Binding this glyoxalase from Alphaproteobacteria posed a problem of mixed chemistry. The site was largely helical, with small alanines, a proline and a leucine lying among arginines and aspartates, so a binder had to cover nonpolar surface while accommodating charges of both signs.

The target sequence: MAETFLYLTLGINDVTRAARFYDAALAPLGLVRRATKDTEIGYAHPSDRRARLWITLPHDGNPATVGNGSMPALIAPSKDAVQAFHRTALLAGGTDEGAPGLRPYGPGFYAAFVRDPDGNKVSAVHEGTTDSGD

The starting minibinder, 67 residues long: MRDVEEMSADELILEAVRLLAEFAETSPDTEEPINLDAEFVRYIVEGDVEGLRRLIEELRRKIAANQ

Predicted complex (target, then binder):
């Protein structure tokens, strides 16, 4: 199956603080650190051959900013994982941007939304199987 | 290393996160970390504090065995 993203990078301003958040928020989604460096950390599923989500201090040395309207949507393996993502993200310093629930973006689109400590909006989404006759 | 009986539910969740990450990094088997992660998710959703305590103790043992 072809994949569109090799990886995504999010700018952050404090590696320790961001790592605390993403370690917690990504654990229920089955993502772990794949690479840990002084200025950036990469996360992926254990079966992946490369990091898929990077958090990084910006390369130009200026503070990270948030692109208005930007939001990666991460795959959740279950509705329970979406709920756990929301819980762990808030415990680890995130803010609530939408509690776990169905959204009108297609059958079974179950999502939660948070912001990390640097203001990046991130979602976890479980798409249930449609049992339509399609 | 804190005794799991002394930890709040929130502390147990965050400790389990740290241990799951450590175990996944050191485990040669990709299925075992995935299965323990699924247990973690279930215990959070169910509010199963004793499940979280057992998971932490199991992770501690597995990590120690890999050293």
């Amino acid at each position: 199956m072809a994949e569109t993203f090799l990886y995504l990078t999010l700018g952050i301003n404090d590696v320790t603080r961001a790592a605390r958040f993403y370690d917690a928020a990504l654990a229920p989604l089955g993502l772990v650190r794949r690479a840990t460096k002084d200025t950036e950390i990469g996360y992926a599923h254990p079966s992946d051959r490369r990091a898929r989500l990077w958090i990084t201090l910006p390369h130009d040395g200026n503070p990270a900013t948030v692109g208005n309207g930007s939001m990666p949507a991460l795959i959740a393996p279950s509705k329970d994982a979406v709920q756990a993502f929301h819980r762990t993200a808030l415990l680890a310093g995130g803010t609530d941007e939408g509690a776990p629930g169905l959204r009108p973006y297609g059958p079974g689109f179950y999502a939660a939304f948070v912001r990390d400590p640097d203001g990046n909006k991130v979602s976890a989404v479980h798409e249930g199987t449609t049992d339509s006759g399609d | 290393m804190r005794d799991v009986e002394e930890m709040s539910a929130d502390e147990l969740i965050l400790e389990a996160v740290r241990l799951l990450a450590e175990f996944a990094e050191t485990s040669p088997d990709t299925e075992e970390p995935i299965n323990l992660d699924a247990e973690f998710v279930r215990y959070i959703v169910e509010g199963d504090v004793e499940g979280l305590r057992r998971l932490i103790e199991e992770l501690r043992r597995k990590i120690a065995a890999n050293q």

Every structure and outcome here came from predictions of the interface, and none was checked by experiment.

On the binder's first helix, Asp10 formed a salt bridge with target Arg87, Ile13 and Leu14 met target Leu91, and Val17 lay against target Asp23 and Ala24. On its second helix, Phe40, Val41, Ile44 and Val45 together covered target Pro28, Asp80, Ala84, Arg87 and Thr88. Each step applied script-chosen substitutions to the parent, meaning the best binder so far.

## Step 1

With p.Ala24Glu + p.Ile34Val + p.Phe40Ile, predicted affinity was much lower than for the starting design. The binder sat differently, its Glu24 pairing with target Arg87 and its Val34 losing touch with the target. Binder Phe40 had covered target Pro28 and Thr88, whereas isoleucine only grazed target Leu91, so losing the ring may have contributed.

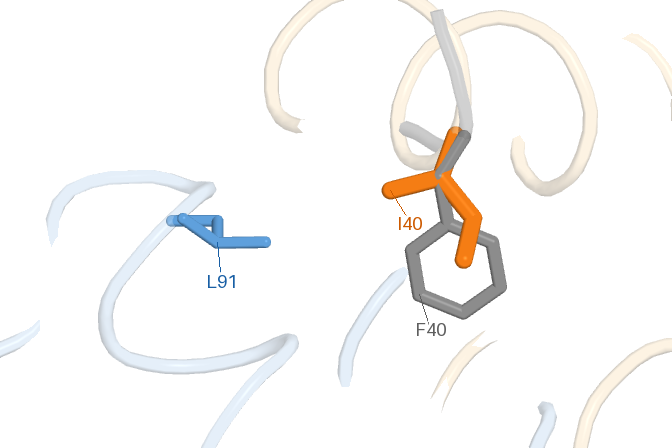
The p.Phe40Ile site near target Leu91, with the parent laid onto the new pose (old side chain gray, new one orange, target residues blue). Only one of the repeated predictions is pictured each time, with dashes for its possible hydrogen bonds; the discussion ignores those that don't recur across predictions.

## Step 2

The pair p.Leu14Ile + p.Val17Ser was predicted to be strongly deleterious. The original side chains had rested on target Leu91, Asp23 and Ala24, but the variant could not be placed reliably. Serine offers less nonpolar surface than valine, and isoleucine branches closer to the backbone than leucine; either could have loosened the fit.

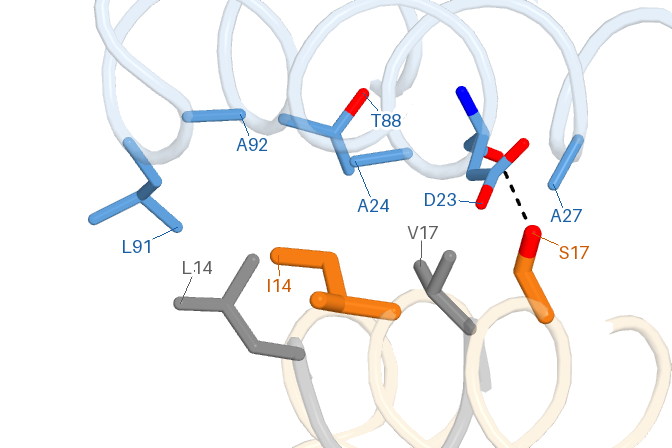
Substitutions p.Val17Ser + p.Leu14Ile beside target Asp23, Ala24 and Leu91.

## Step 3

The modelled interaction became far weaker with p.Ile13Asp + p.Ile44Val, and no dependable binding geometry emerged. Both binder isoleucines had touched target Arg87, with Ile13 also on target Leu91. An aspartate near arginine may look attractive, but burying a carboxylate beside leucine probably carried a desolvation cost.

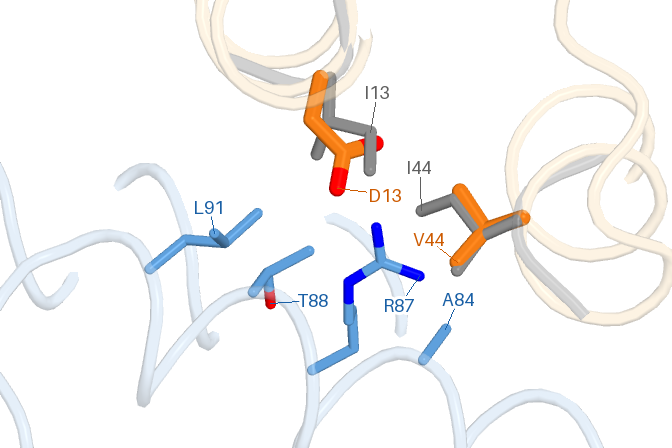
Substitutions p.Ile44Val + p.Ile13Asp on the parent's pose, with target Ala84, Arg87 and Leu91.

## Step 4

Combining p.Leu14Phe + p.Val45Thr lowered predicted affinity sharply. Binder Leu14 had met target Leu91, and binder Val45 target Asp80. The variant's placement was too uncertain to show whether the bulky ring or the new hydroxyl mattered more.

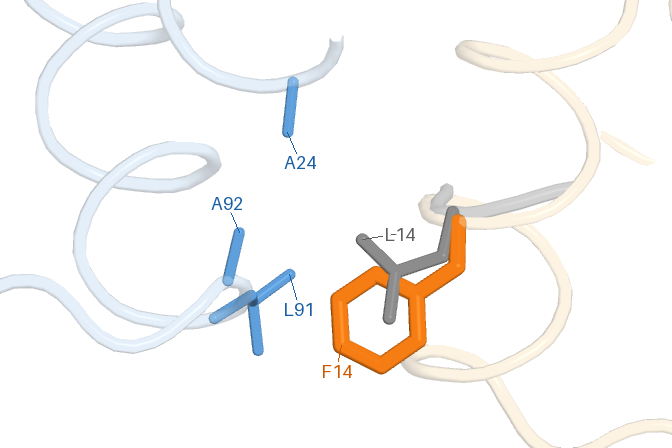
The p.Leu14Phe site on the parent's pose, with target Ala24, Leu91 and Ala92.

## Step 5

For p.Leu14Met + p.Gly47Glu, predicted affinity was higher, and this variant became the parent. Binder Met14 kept the contact with target Leu91 and also reached target Ala24, suggesting that a flexible, unbranched chain suited the space between them. Binder loop position 47 made no lasting contact before or after, although an indirect contribution could not be excluded.

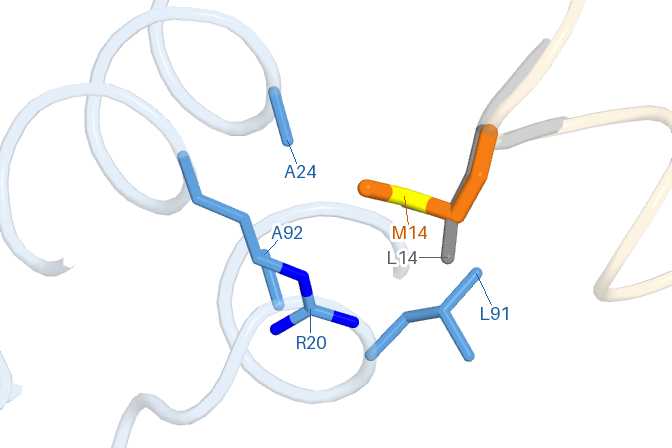
The p.Leu14Met site among target Arg20, Ala24, Leu91 and Ala92.

## Step 6

Together, p.Ile34Leu + p.Phe40Tyr + p.Val41Glu made the modelled interaction much weaker. Binder Tyr40 left target Pro28 and hydrogen-bonded to the backbone of target Gly30, while binder Glu41 gave up valine's contacts with target Pro28, Asp80 and Ala84, perhaps repelled by the aspartate. The binder shifted, its Asp10 and Ile13 coming off target Leu91, and its Leu34 made only glancing contacts.

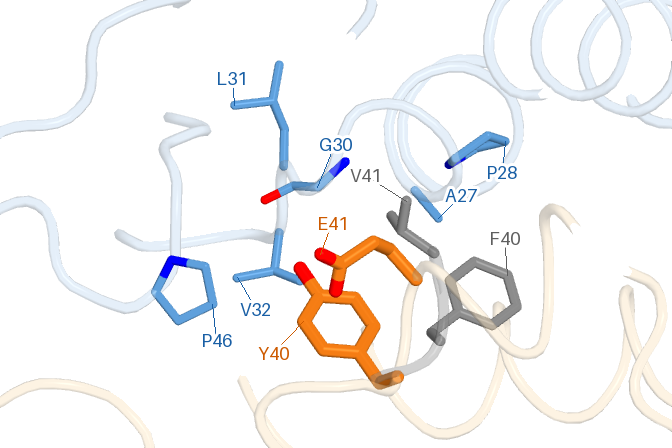
Substitutions p.Phe40Tyr + p.Val41Glu near target Pro28, Gly30 and Val32, with the parent laid onto the new pose.

## Step 7

Predicted affinity fell steeply with p.Met14Ile + p.Phe40Val + p.Val45Ile. Binder Ile14 touched target Leu91 and Ala92 but no longer target Ala24, and binder Val40 seemed too short to reach target Pro28. Gains elsewhere, including binder Ile45 against target Ala84, apparently did not compensate.

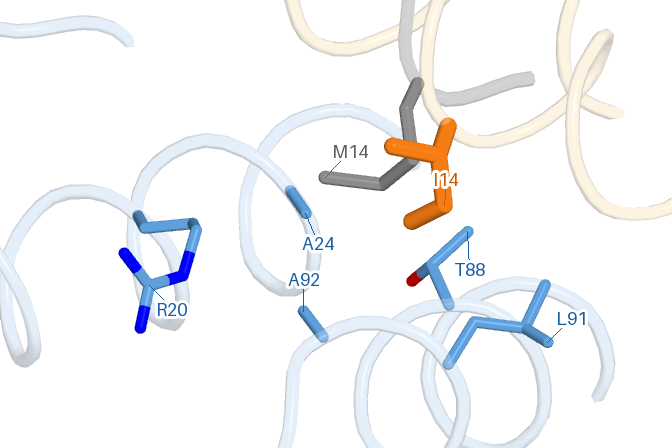
The p.Met14Ile site with target Ala24, Leu91 and Ala92.

## Step 8

The set p.Ala21Arg + p.Ile34Thr + p.Asp37Val was predicted to be beneficial and was carried forward as the new parent. Where alanine had made no stable contact, binder Arg21 formed a salt bridge with target Asp23 and lay against target Arg33, despite their like charges. Binder Val37 settled on target Pro28, which aspartate had only brushed, while binder Thr34 stayed clear of the target. Both the ion pair and the nonpolar cover for proline were plausible gains, but neither was tested alone.

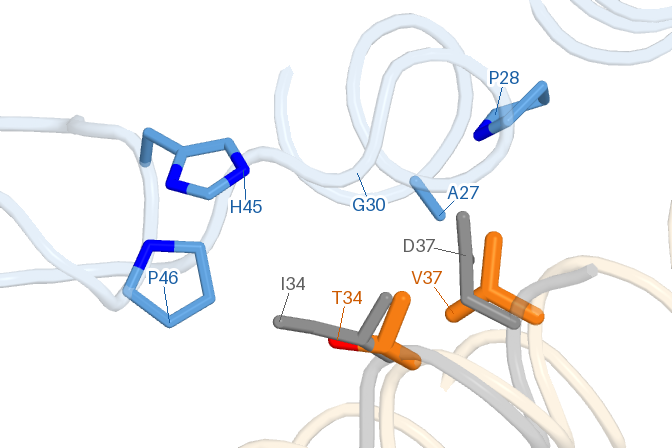
Substitutions p.Asp37Val + p.Ile34Thr with target Pro28, His45 and Pro46.

## Step 9

After p.Val37Ala + p.Glu47Asp, predicted affinity was about the same, so the parent was kept. Binder Ala37 lost the packing against target Pro28, while binder Asp47 gained a salt bridge with target Arg87. These effects may have cancelled, or both may have been small.

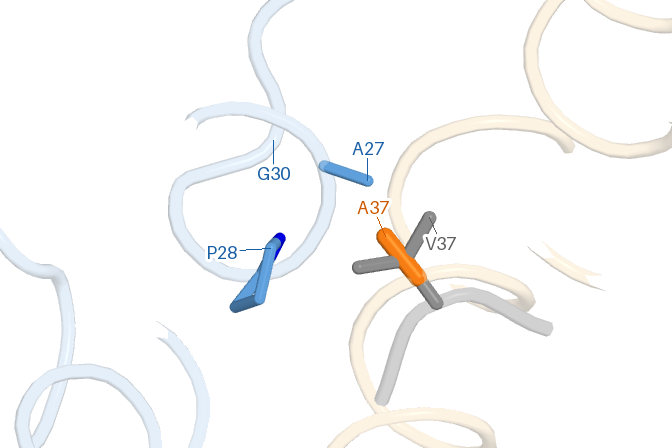
The p.Val37Ala site beside target Ala27, Pro28 and Gly30.

## Step 10

The substitutions p.Arg21Leu + p.Ala24Phe were predicted to be neutral and were not retained. Binder Leu21 replaced the salt bridge with packing against target Asp23 and Val32. Binder Phe24 covered target Val32 and Pro46, where alanine had hardly reached, so added nonpolar contact may have offset the lost ion pair.

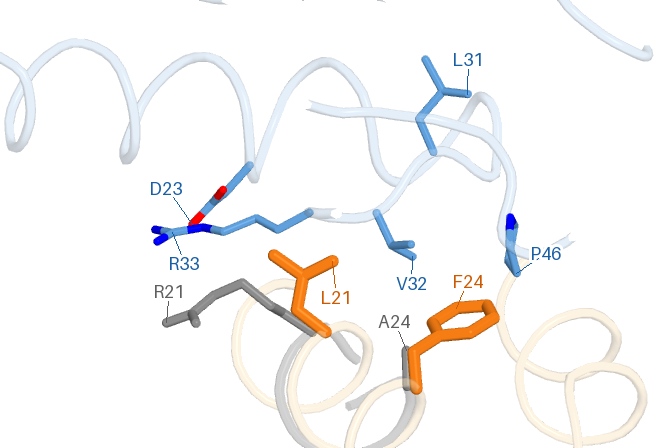
Substitutions p.Arg21Leu + p.Ala24Phe with target Asp23, Val32, Arg33 and Pro46.

## Step 11

A far weaker modelled interaction followed p.Met14Gln + p.Val37Met + p.Phe40Asp, with no trustworthy placement. In the parent, Met14 had nestled among target Arg20, Ala24, Leu91 and Ala92, and binder Val37 and Phe40 had shared target Pro28. Putting an amide and a carboxylate into these largely nonpolar contacts was a likely cause.

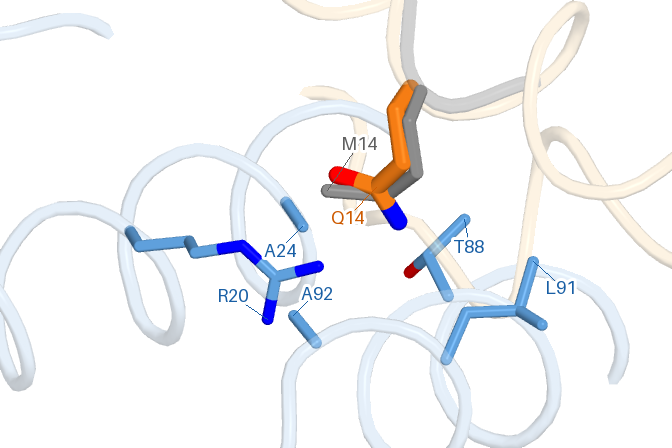
The p.Met14Gln site on the parent's pose, with target Arg20, Ala24, Leu91 and Ala92.

## Step 12

With p.Val17Asn + p.Arg21Tyr, predicted affinity was lower. Both new side chains hydrogen-bonded to the backbone of target Asp23, and tyrosine also to that of target Leu31, but the salt bridge was gone. Interface hydrogen bonds must first repay those lost with water, which may explain why they did not make up for the valine and arginine.

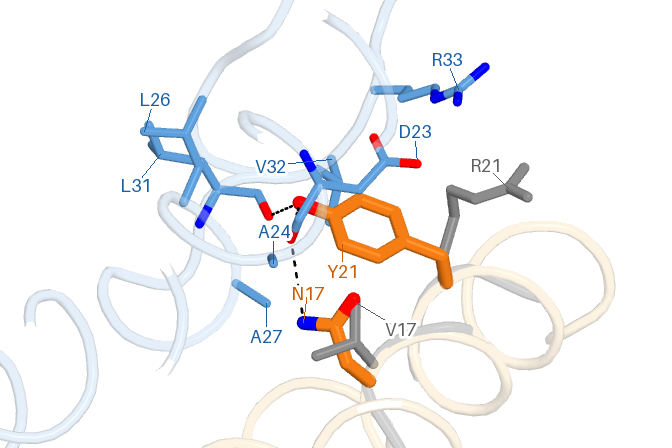
Substitutions p.Arg21Tyr + p.Val17Asn with target Asp23, Ala24, Leu31 and Arg33.

## Step 13

The modelled interaction weakened greatly under p.Ile13Leu + p.Val41Ala. Binder Ala41 still touched target Asp80 but lost target Pro28 and Ala84, probably leaving a gap. Binder Leu13 kept target Leu91 while trading target Arg87 for Thr88, so even this conservative substitution could have shared the blame.

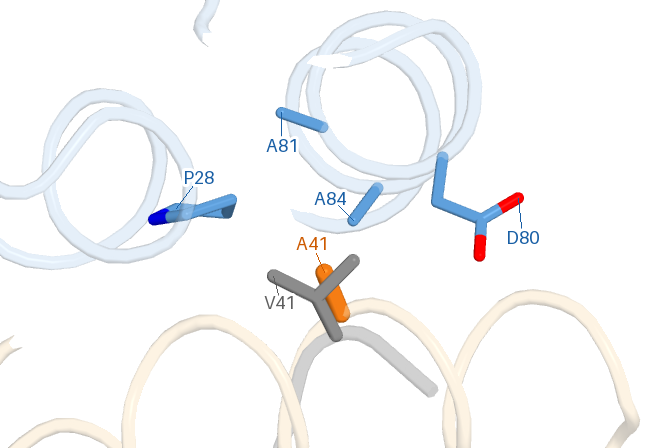
The p.Val41Ala site with target Pro28, Asp80, Ala81 and Ala84.

## Step 14

Introducing p.Ala24Met + p.Val41Phe was predicted to be highly deleterious. The local contacts did not explain this: binder Phe41 kept valine's partners and added target Ala81, and binder Met24 met target Ala27 and Val32. The extra bulk may have disturbed the fit elsewhere, since binder Val17 lost target Asp23 and binder Thr30 lost target Pro46.

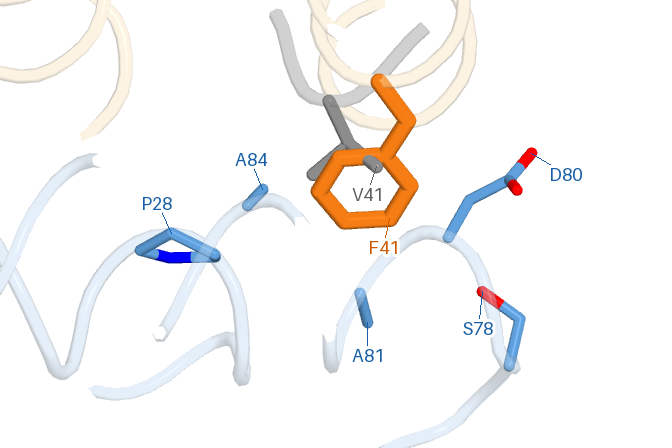
The p.Val41Phe site among target Pro28, Asp80, Ala81 and Ala84.

## Step 15

Predicted affinity was far lower for p.Met14Ile + p.Val37Tyr + p.Val41Trp, and the binder's position was unresolved. Its compact valines had both sat on target Pro28, where two large rings may not have fitted. Isoleucine at binder position 14 had also accompanied the losses in steps 2 and 7.

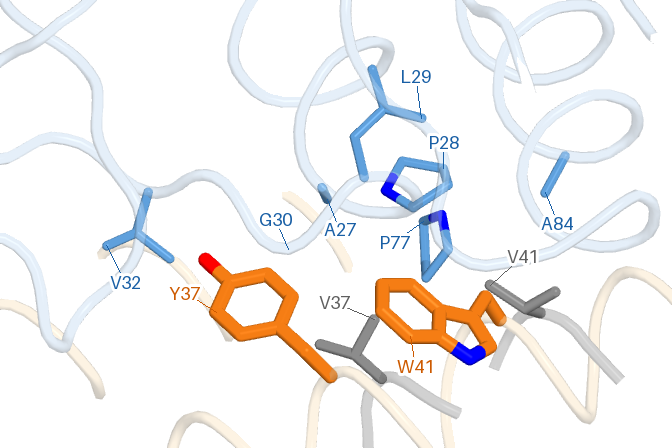
Substitutions p.Val41Trp + p.Val37Tyr around target Pro28, Gly30 and Ala84.

## Step 16

The combination p.Ala9Gly + p.Ala24Leu + p.Phe40Ala left the modelled interaction much weaker. Binder Ala40 lost the ring's contacts with target Pro28 and Thr88, and the binder slid, taking its Ile13 off target Arg87 and Leu91. Binder Leu24 did meet target Val32, while binder Gly9 stayed marginal. The missing ring again looked important, though glycine can also destabilize a helix.

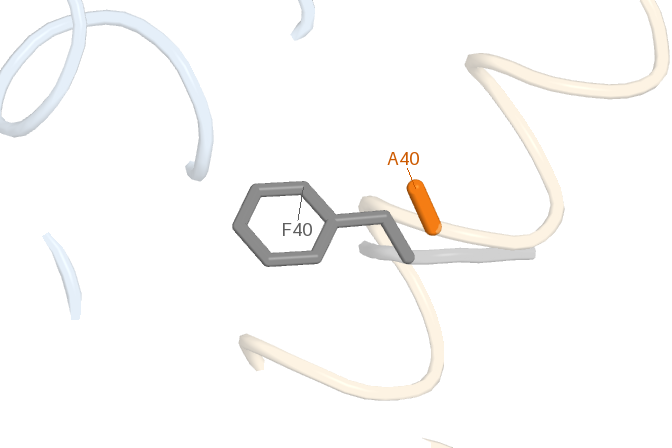
The p.Phe40Ala site, with the parent laid onto the new pose and no target residue near enough to draw.

## Step 17

For p.Ile13Leu + p.Arg21Tyr + p.Val45Met, the predicted effect was strongly deleterious. The parent's side chains had engaged widely separated target residues, including Leu91, Asp23 and Gln83 respectively. Without a credible model of the new complex the cause stayed open, although the first two substitutions had each appeared in an earlier loss.

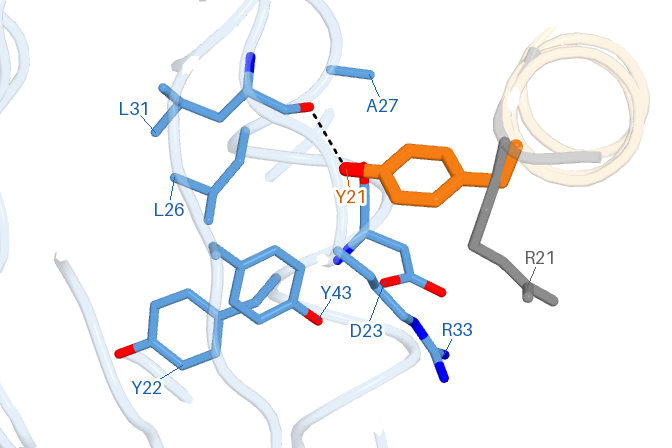
The p.Arg21Tyr site with target Asp23, Leu31 and Arg33.

## Step 18

Much lower predicted affinity came with p.Ile13Gln + p.Val17Asn, and no convincing arrangement was found. Polar amides replaced side chains that had packed against target Arg87, Leu91, Asp23 and Ala24. As in steps 2 and 3, this face of the binder's first helix appeared to need hydrocarbon, even beside charged residues.

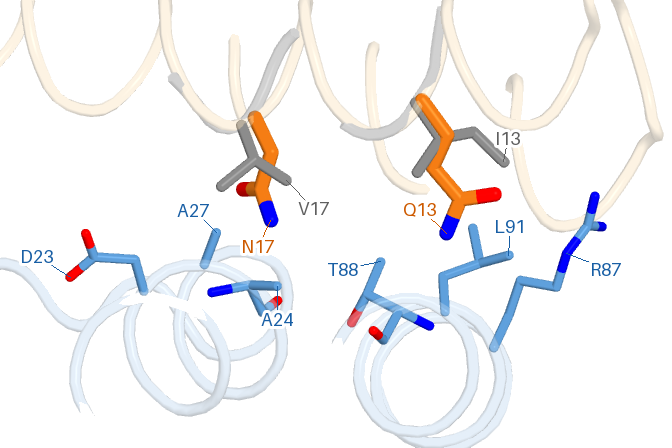
Substitutions p.Ile13Gln + p.Val17Asn on the parent's pose, with target Asp23, Ala24, Arg87 and Leu91.

## Step 19

The modelled interaction was essentially unchanged by p.Val37Met + p.Ile44Val, and the parent stayed. Binder Met37 exchanged target Pro28 for Ala27, Gly30, Val32 and Pro46, while binder Val44 preserved the contacts with target Ala84 and Arg87. This tolerance hinted that the accompanying substitutions had driven the losses in steps 3 and 11.

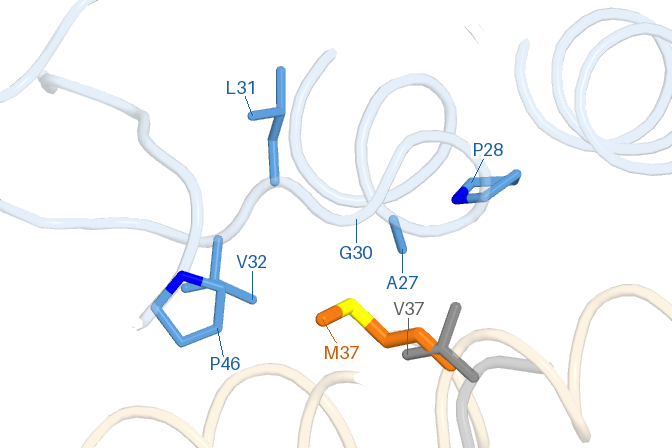
The p.Val37Met site with target Ala27, Pro28, Gly30, Val32 and Pro46.

## What the predictions favored

The best design overall came from step 8 and carried p.Leu14Met + p.Ala21Arg + p.Ile34Thr + p.Asp37Val + p.Gly47Glu. Its interface was modelled with confidence, and its predicted affinity was higher than at the start.

Its sequence: MRDVEEMSADELIMEAVRLLREFAETSPDTEEPTNLVAEFVRYIVEEDVEGLRRLIEELRRKIAANQ

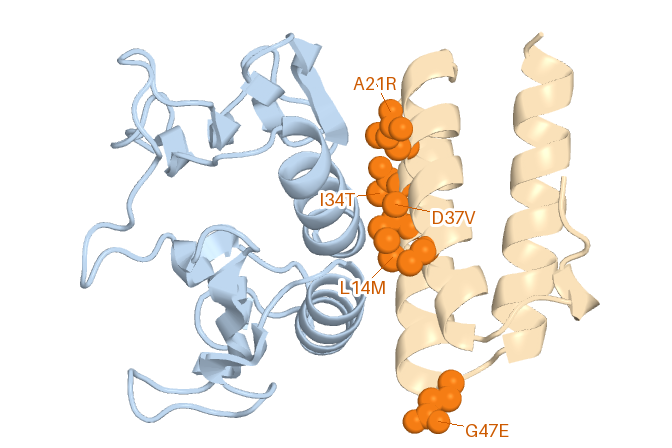
The whole final complex, with the target pale blue, the binder pale orange and side chains that differ from the start as orange spheres.

The predictions favored closely fitted nonpolar side chains on both binder helices, though substitutions always came in groups, so each positional preference remained an inference. On the first helix, that meant Ile13 against target Arg87 and Leu91, a flexible Met14 spanning target Ala24 and Leu91, and Val17 over target Asp23 and Ala24. On the second, it meant an aromatic Phe40 on target Pro28 and Thr88, a compact Val41 between target Pro28 and Ala84, and aliphatic residues at 44 and 45 along the target helix from Asp80 to Arg87.

Complementary charges flanked this core, with binder Asp10 facing target Arg87 and binder Arg21 facing target Asp23, although binder Leu21 with Phe24 did about as well. Binder position 37 accepted valine, alanine or methionine in the combinations that left the core nonpolar. The predictions argued against polar residues at binder positions 13, 14 and 17, against replacing its Phe40, and against making its Val41 smaller, aromatic or charged. New hydrogen bonds or extra contacts did not rescue variants that disturbed this core.